User: What chemical problem does a binder face on this LysR substrate-binding domain-containing protein from Pseudomonas? These are the target and a 70-residue minibinder.

Target: MRTSPARNGTHLESSCNGPLEALALQESDVAVRIRRPTEAAVVTRHVGDLRIGLYATPELLLRHGVPNTHADLARYPLIGPDRNLAEVMFLEQNGFVCVPERMALRTDDHLAQFAALRAGVGVGVCAEQLARRHGLVRVLPQAVAFSVDVWVAMHGDLRRVRRIGLVFEALGAALSAFLAAPRVN

Starting binder: DFPPLFLAFWIIYFLGFEFFSDPDSDFYDDDDDDFFFYEYTIKAKDGSKARIHAYVKDDDLYIYVYKKKK

Predicted starting complex, target first:
């Protein structure tokens, strides 16, 4: 259960319970968004897209073979969400059906999912840009492939604050380079 | 309207590699609280540095820029 009442309460707590600094913490200097910011007073920069696919370690694929069709995944251990139904539905809409009896690990902790993926526990989703850094092999590239655009944004009145402008530019440049990494093969 | 929260995680994980000086270091996240926040030092090309706090809320990553530090 480790639920979200603290999240909602934390928003109100930060507004009501904390000092003015806690309220200011909810109004950030820079944001990284997966949706295009539409507020009129915001400076935005599109930095690229996260490219998501299914991955596994080479060692896991040596043990199980390389899957050729989505149906072949019935023979593979899988990694995926536990109780996050929105994530489950989103993954299914994008071609990854999380069959409960095949899940070698179910967790909503994405650090744990990624650690398990790197350890060869099963087949799971990963951003191509990170998978490449970790020697992971893409599987079913025609069946599971989607992308999410990424923007960096800041309030327009902060553009002239030197330290915030430096962060905006450095973050934008680093994210652009990371997201632009060439596709493997 | 259900973008997966793990998308913000991939950005946070990358930030740990890019803005920490040790590429073998794991970045840390906070406990099991609703807020996951991280602290990084961003170094610009001219050598100037800025410290930031980054946290995830909903599907977005929010960043506060600090200049001072001890």
């Amino acid at each position: 259960m480790r639920t979200s009442p603290a999240r909602n309460g934390t928003h109100l707590e930060s507004s009501c319970n904390g000092p003015l600094e806690a309220l200011a913490l909810q109004e950030s200097d820079v944001a990284v968004r997966i949706r295009r910011p539409t507020e009129a007073a915001v400076v935005t920069r599109h930095v690229g897209d996260l490219r998501i696919g299914l991955y596994a370690t080479p060692e896991l694929l040596l043990r199980h073979g390389v899957p050729n069709t989505h149906a072949d995944l019935a023979r593979y251990p899988l990694i995926g969400p536990d109780r996050n139904l929105a994530e489950v539905m989103f993954l299914e809409q994008n071609g990854f059906v999380c069959v409960p009896e095949r899940m070698a690990l179910r967790t909503d902790d994405h650090l744990a999912q990624f650690a398990a993926l790197r350890a060869g526990v099963g087949v799971g989703v990963c951003a191509e840009q990170l998978a490449r850094r970790h020697g992971l092999v893409r599987v079913l590239p025609q069946a599971v492939a989607f992308s999410v655009d990424v923007w960096v944004a800041m309030h327009g009145d902060l553009r002239r604050v030197r330290r915030i402008g430096l962060v905006f530019e450095a973050l934008g440049a680093a994210l652009s380079a990371f997201l632009a990494a060439p596709r493997v093969n | 309207d259900f973008p997966p929260l793990f998308l913000a995680f991939w950005i946070i994980y990358f930030l740990g590699f890019e803005f920490f000086s040790d590429p073998d270091s794991d970045f840390y996240d906070d406990d099991d609280d609703d807020f996951f926040f991280y602290e990084y030092t961003i170094k610009a090309k001219d050598g100037s540095k800025a410290r930031i706090h980054a946290y995830v809320k909903d599907d977005d990553l929010y960043i506060y820029v600090y200049k001072k530090k001890k």

Expert: It has to cover a greasy surface bordered by charged residues while also satisfying the backbone of a target strand. The starting binder lays its first helix and the preceding loop against the hydrophobic surface, and pairs its third strand with target D29 to V32. All structures and binding changes here are computed predictions, not observations. Each design makes swaps in the best binder so far, called the reference.

User: Does P3->E/F6->L/F35->Y/I63->W improve complementarity with the target?

Expert: No, predicted binding worsens greatly, and the binder cannot be placed reliably. In the reference, loop residue P3 touches target I34, F6 meets target E87, L91 and H110, and F35 has no lasting contact. I63 pairs with the target strand and rests against its V30. Tryptophan may be too bulky there, but no swap can be blamed individually.

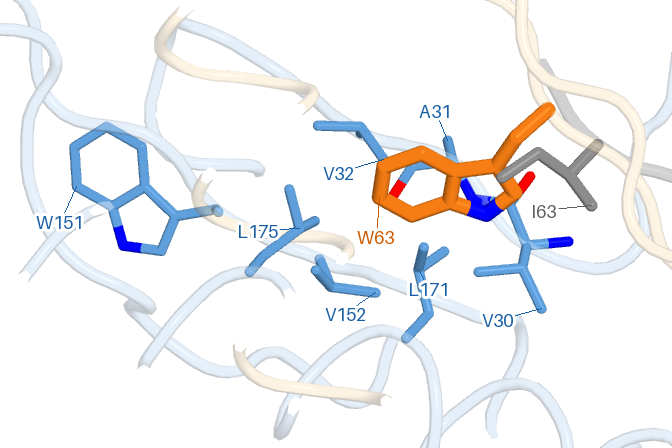
I63->W laid onto the earlier pose near target V30, V32 and L171, with the old side chain gray, the new one orange and target residues blue. These views use one predicted model apiece and draw its polar contacts as dashes; the text goes by what most predictions agree on, which may be fewer bonds.

User: Is I52->M bad news for binding?

Expert: It is predicted to be neither good nor bad. I52, on the second strand, sits against target V167, which methionine only grazes. The binder shifts, losing contacts with target I34 and L50 but gaining others with F90 and V125, perhaps an even trade. The reference stays.

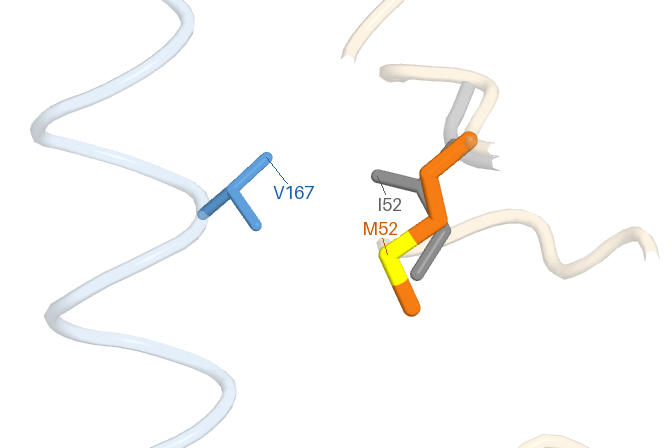
I52->M beside target V167.

User: Report the expected outcome of E18->R/D32->F.

Expert: Binding is likely impaired, and no dependable pose emerges. Neither E18 in the helix nor D32 in a loop holds the target steadily, so lost contacts do not explain this. The charge reversal might be unwelcome near target R133, but that is conjecture.

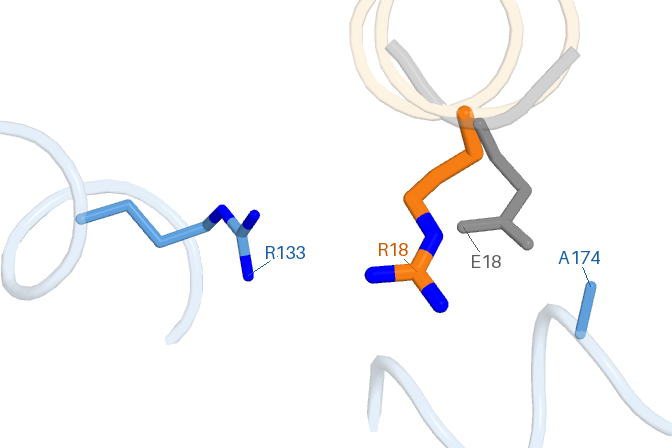
E18->R with target R133 and A174.

User: Does P4->I/L5->F/W10->Y/Y55->V weaken or strengthen the association?

Expert: It strengthens it in the prediction, making this the new reference. In the helix, Y10 keeps tryptophan's contacts with target L50, C126, A127 and L130, trading F114 for I52, so a smaller aromatic ring appears to fit this hydrophobic pocket. In the loop, I4 keeps proline's contact with target F90 but not E87, and F5 skims target H110 as leucine does. V55, on the second strand, gains a nonpolar contact with target L25. The credit cannot be divided among them.

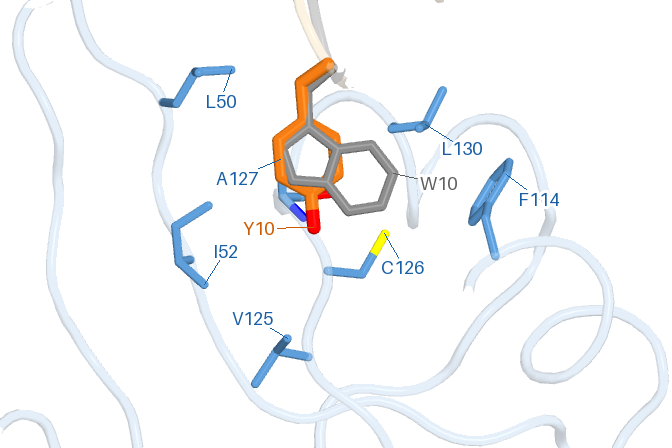
W10->Y among target L50, I52, F114, A127 and L130.

User: Explain what I4->D does to binding.

Expert: It impairs predicted binding, so I4 stays. Isoleucine lies against target F90, whereas aspartate finds no lasting partner. Binder P3 takes over at F90, but F6 loses target L91 and Y13 loses target L111. A carboxylate probably suits this aromatic neighbor poorly.

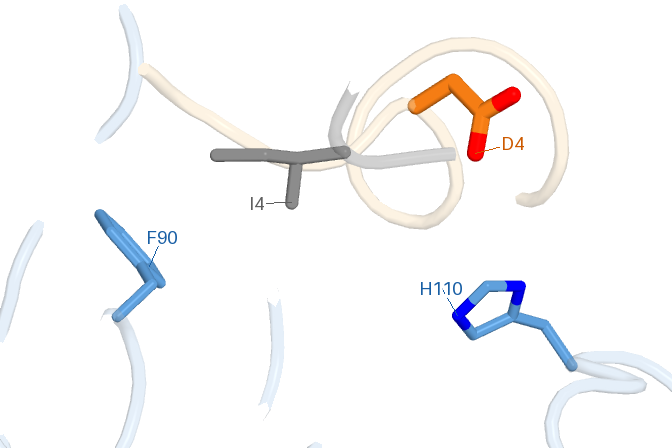
I4->D with target F90 and H110.

User: Does Y13->F/F14->I/F19->W/K49->W improve the fit?

Expert: No, computed binding is far worse, with no trustworthy pose. In the reference helix, Y13 covers target L111, F114 and L130, F14 covers target A174, L175 and F178, and F19 touches A174. On the second strand, K49 has a backbone hydrogen bond to target R163. Reshaping so much of the helix's hydrophobic face may spoil the fit, though the culprit is unresolved.

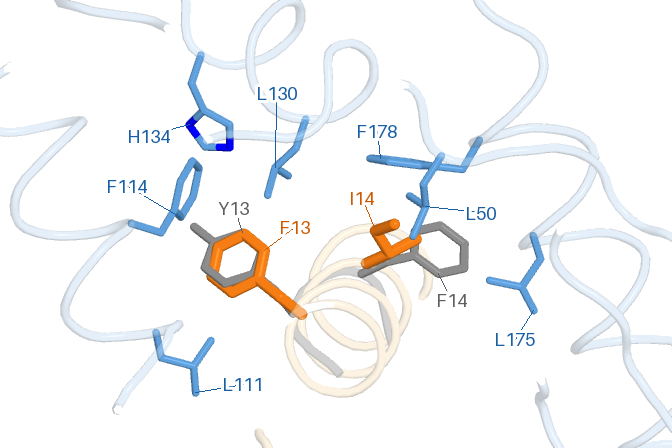
Y13->F/F14->I with target L111, F114, L130, L175 and F178.

User: Is L15->V bad news?

Expert: Yes, the prediction is worse, and L15 stays. Both residues only brush target L171, but the binder moves: I4 leaves target F90, and L7 leaves target I52 and V148, while F2 and P3 find new contacts. Valine is shorter and less comfortable in helices, so it may alter how this helix sits.

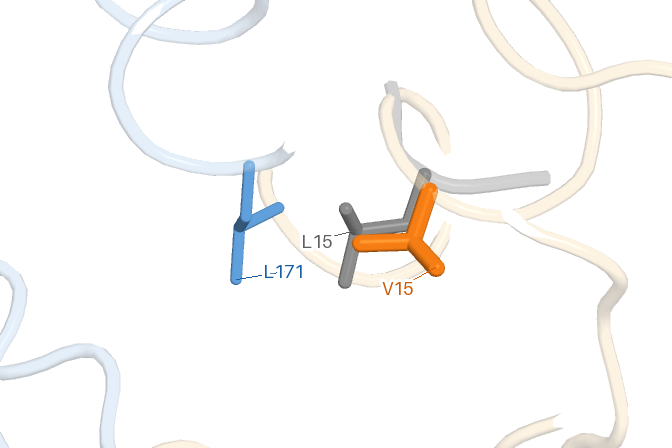
L15->V beside target L171.

User: What is the expected outcome of L7->R/Y13->R/Y62->F/K68->R?

Expert: Binding is likely impaired, and the binder's position becomes uncertain. Helix residue L7 touches target I52 and V148, and Y13 covers the patch around target L111, so both arginines plausibly bring charge into greasy surroundings. The other swaps are milder: strand residue Y62 lies against target S28 and A31, and K68, near the chain's end, already puts positive charge beside target R163. None is tested alone.

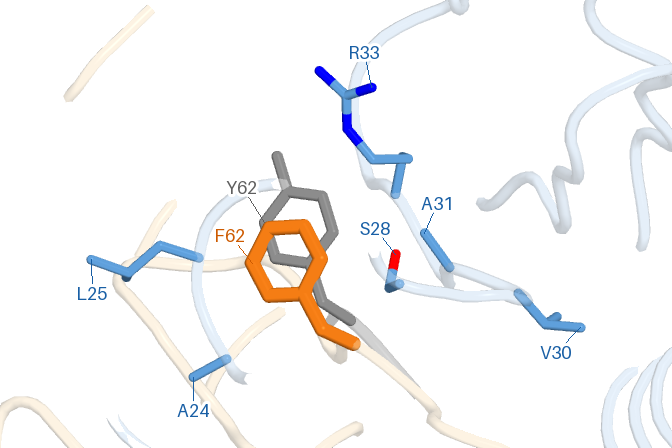
Y62->F with target L25, S28 and A31.

User: Does V65->P weaken or strengthen the association?

Expert: It weakens it greatly in the model, leaving no credible pose. V65, on the third strand, makes a backbone hydrogen bond to target D29 and nestles against target R163, I164 and V167. Proline lacks a backbone NH and fits strands poorly, so it probably disrupts this end of the pairing.

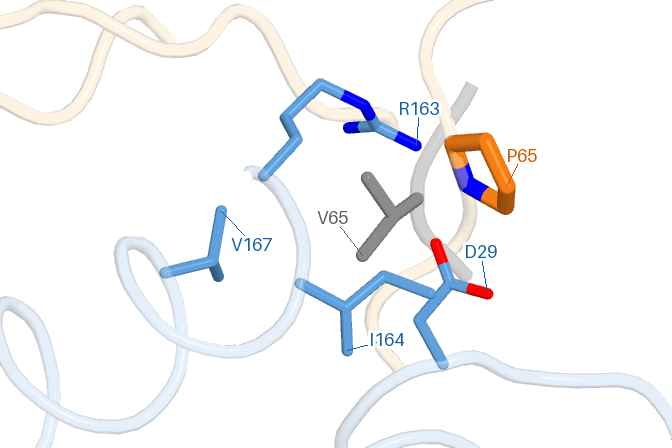
V65->P with target D29, R163, I164 and V167.

User: What does L61->P/K68->L do to binding?

Expert: It severely impairs predicted binding, and no reliable complex forms. L61 touches target V32 and pairs with its backbone, which proline would be expected to disturb. Leucine at 68 removes a like charge beside target R163, seemingly harmless in itself. Proline is the likelier cause, although it is not isolated.

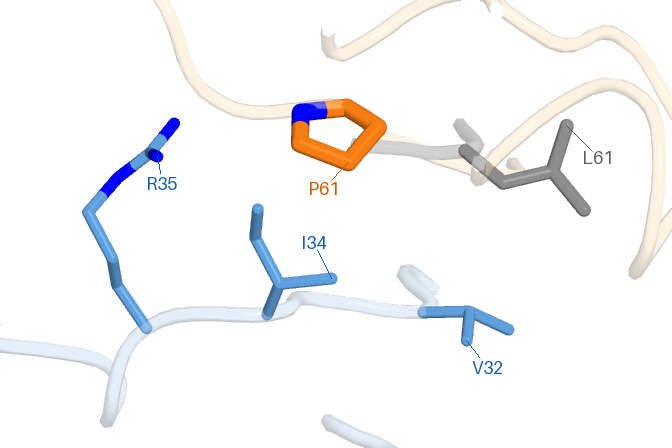
L61->P laid onto the earlier pose near target V32, I34 and R35.

User: Does F27->I improve complementarity?

Expert: No, predicted binding is essentially unchanged, and the reference stays. Although F27 touches target L111 in the starting binder, neither it nor isoleucine has a lasting contact in the present background. Binder Y13 loses target L111 at little apparent cost.

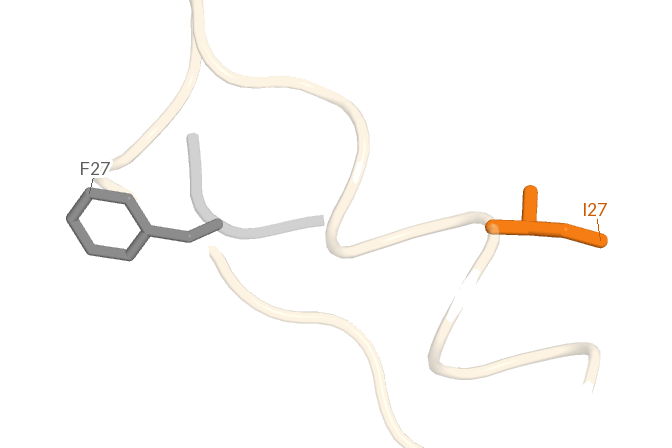
F27->I, with the old binder laid onto the new pose and no target residue close enough to draw.

User: Is P3->N/F6->Q/K49->D/Y64->F bad news?

Expert: Yes, the predicted loss is large, and the pose is unresolved. P3 only grazes target A86, but F6 lies among target E87, F90, L91 and H110, where polar glutamine may be a poor substitute. K49 bonds through its backbone to target R163. Y64, on the third strand, hydrogen-bonds to the backbone of target A24 and L25, presumably through the hydroxyl that phenylalanine lacks. Several losses could add up.

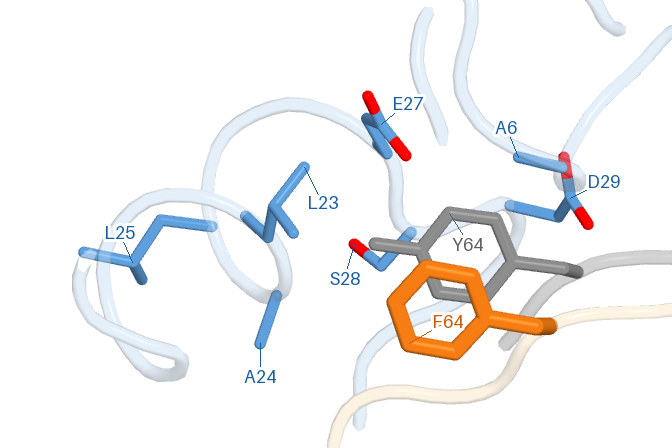
Y64->F with target A24, L25 and S28.

User: Report the expected outcome of Y28->D/D31->G.

Expert: Binding is likely comparable to the reference, which stays. Y28 touches target T3 and aspartate does not, while position 31 makes no lasting contact either way. These loop positions seem peripheral.

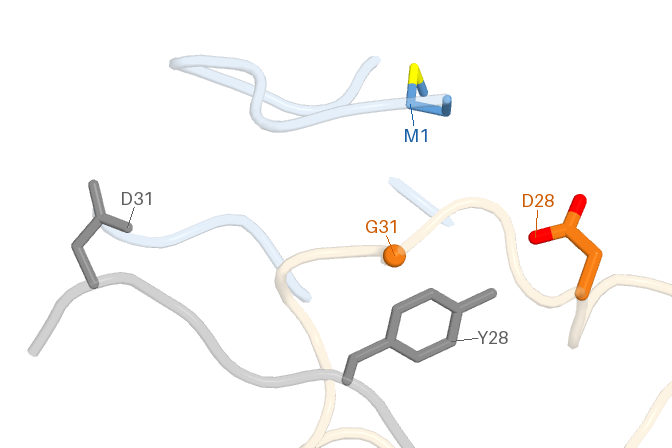
Y28->D/D31->G near target M1, with the old binder laid onto the new pose.

User: Does L7->A/Y66->K weaken or strengthen the association?

Expert: It is predicted to strengthen it, and both swaps enter the reference. L7 presses against target I52 and V148, whereas alanine only skims I34, L50 and V148. Binder F6 now reaches target I52 and F146, suggesting that the smaller neighbor makes room for its ring, and I63 gains target L171. In the terminal loop, K66 keeps tyrosine's backbone hydrogen bond to target R163. Either swap could contribute.

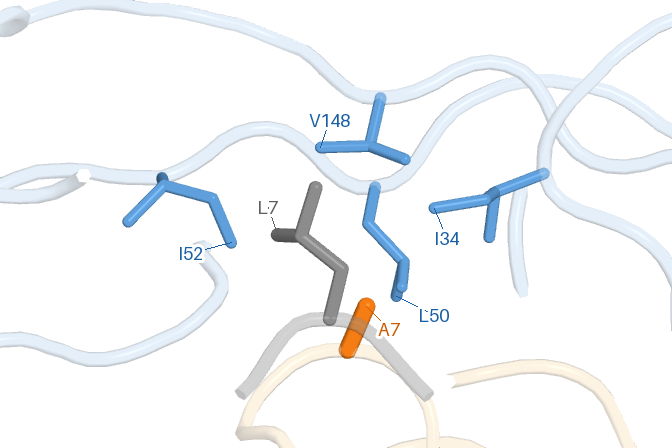
L7->A with target I34, L50, I52 and V148.

User: Explain what F6->L/F9->S does.

Expert: It leaves predicted binding about the same and is not carried forward. Leucine keeps target I52 and touches H110, but gives up F90 and F146. In the helix, serine keeps target H110 and L111 but loses F114. The binder shifts, and new hydrogen bonds may compensate: Y10 to the backbone of target V125, and Y13 to target H134. F6->L is therefore tolerable here, despite its presence in the first design.

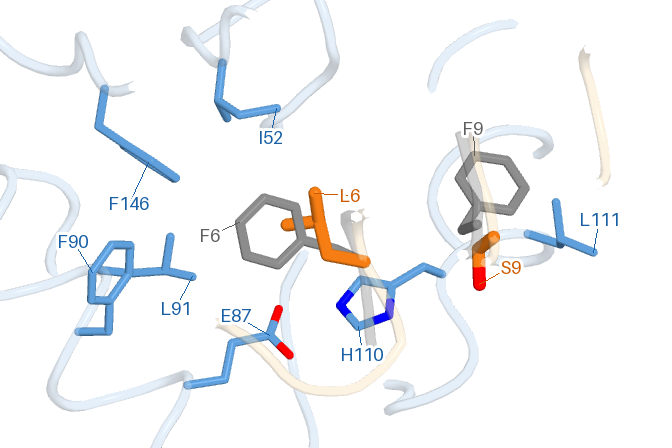
F6->L/F9->S with target I52, F90, H110, L111 and F146.

User: Does K67->E improve complementarity?

Expert: Yes, predicted binding improves, and this becomes the reference. Neither residue holds the target steadily from this terminal loop, so direct contacts do not explain the gain. Elsewhere, binder P3 meets target F90, while D58 makes a backbone hydrogen bond and D60 a salt bridge to target R35. Added negative charge may suit the arginines bordering the site.

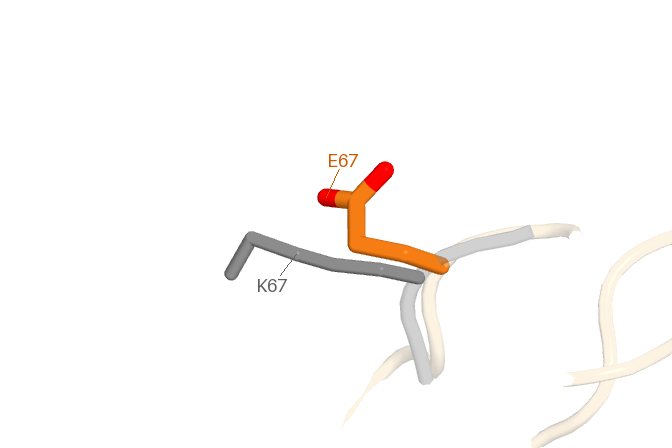
K67->E, with no target residue close enough to draw.

User: Is Y10->H/F17->E bad news?

Expert: It is neither good nor bad in the prediction, so the reference stays. Histidine keeps target L50, A127 and L130 and hydrogen-bonds to the backbone of A127, but loses I52 and C126. Further along the helix, F17 has no lasting contact, whereas glutamate forms a salt bridge with target R133 and a hydrogen bond with H134.

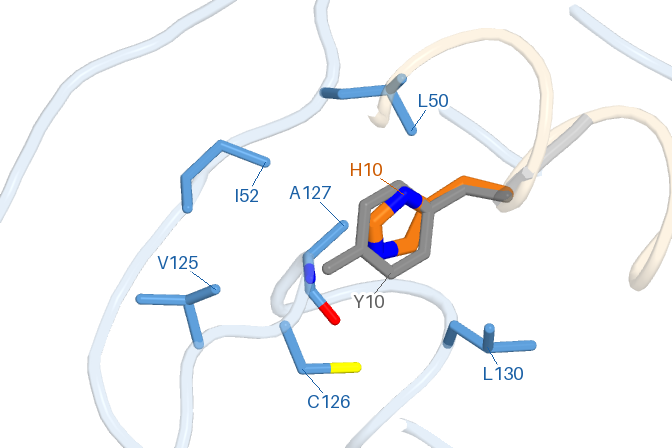
Y10->H with target L50, I52, C126, A127 and L130.

User: What is the expected outcome of Y10->H alone?

Expert: Binding is likely much impaired. Histidine again bonds to the backbone of target A127 and loses I52. The binder shifts, and F6 leaves target F90, L91 and F146 for H110 and V125. The smaller, more polar ring probably fills the pocket less well. The comparison suggests that F17->E offsets a real penalty in the previous design, though its effect alongside Y10 is untested.

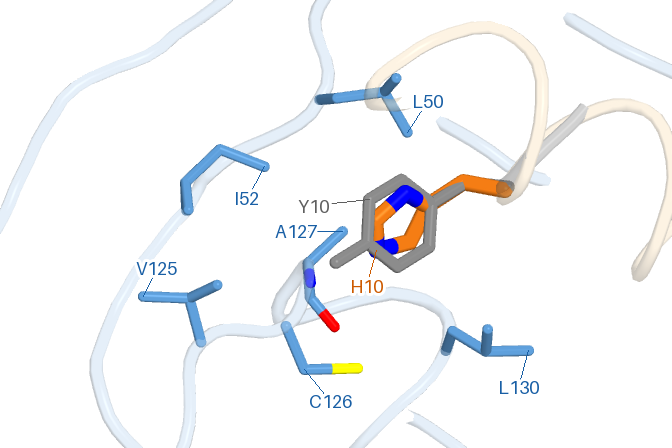
Y10->H alone among target L50, I52, C126, A127 and L130.

User: Which design is best overall?

Expert: The reference carrying P4->I/L5->F/L7->A/W10->Y/Y55->V/Y66->K/K67->E. It is predicted to bind far better than the starting binder, with a confidently modelled interface.

Its sequence: DFPIFFAAFYIIYFLGFEFFSDPDSDFYDDDDDDFFFYEYTIKAKDGSKARIHAVVKDDDLYIYVKEKKK

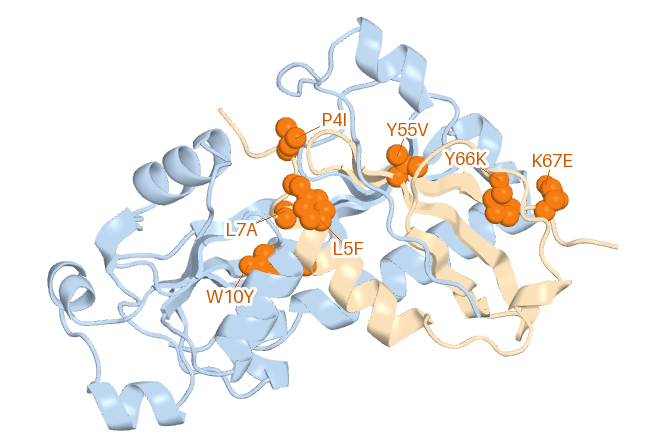
The whole final complex, with the target pale blue, the binder pale orange and side chains that differ from the start as orange spheres.

User: What does this target want from a binder?

Expert: The predictions favor a hydrophobic helix face beside an intact pairing strand. Binder position 10 suits tyrosine, in the pocket of target L50, I52, A127 and L130. Aromatics at 13 and 14 cover the patches around target F114 and F178. Phenylalanines at 6 and 9 also make broad contacts, though smaller replacements are tolerated together. Position 4 prefers isoleucine to aspartate, 15 prefers leucine to valine, and alanine at 7 works alongside K66.

Positions 61, 63 and 65 carry the strand pairing with aliphatic side chains and available backbone hydrogen bonds. Acidic residues suit the rim: D46 meets target R162, D60 meets target R33 and R35, and glutamate is favored at 67 and promising at 17. The predictions argue against proline in the pairing strand, uncompensated histidine at 10 and, less certainly, charge on the helix's hydrophobic face.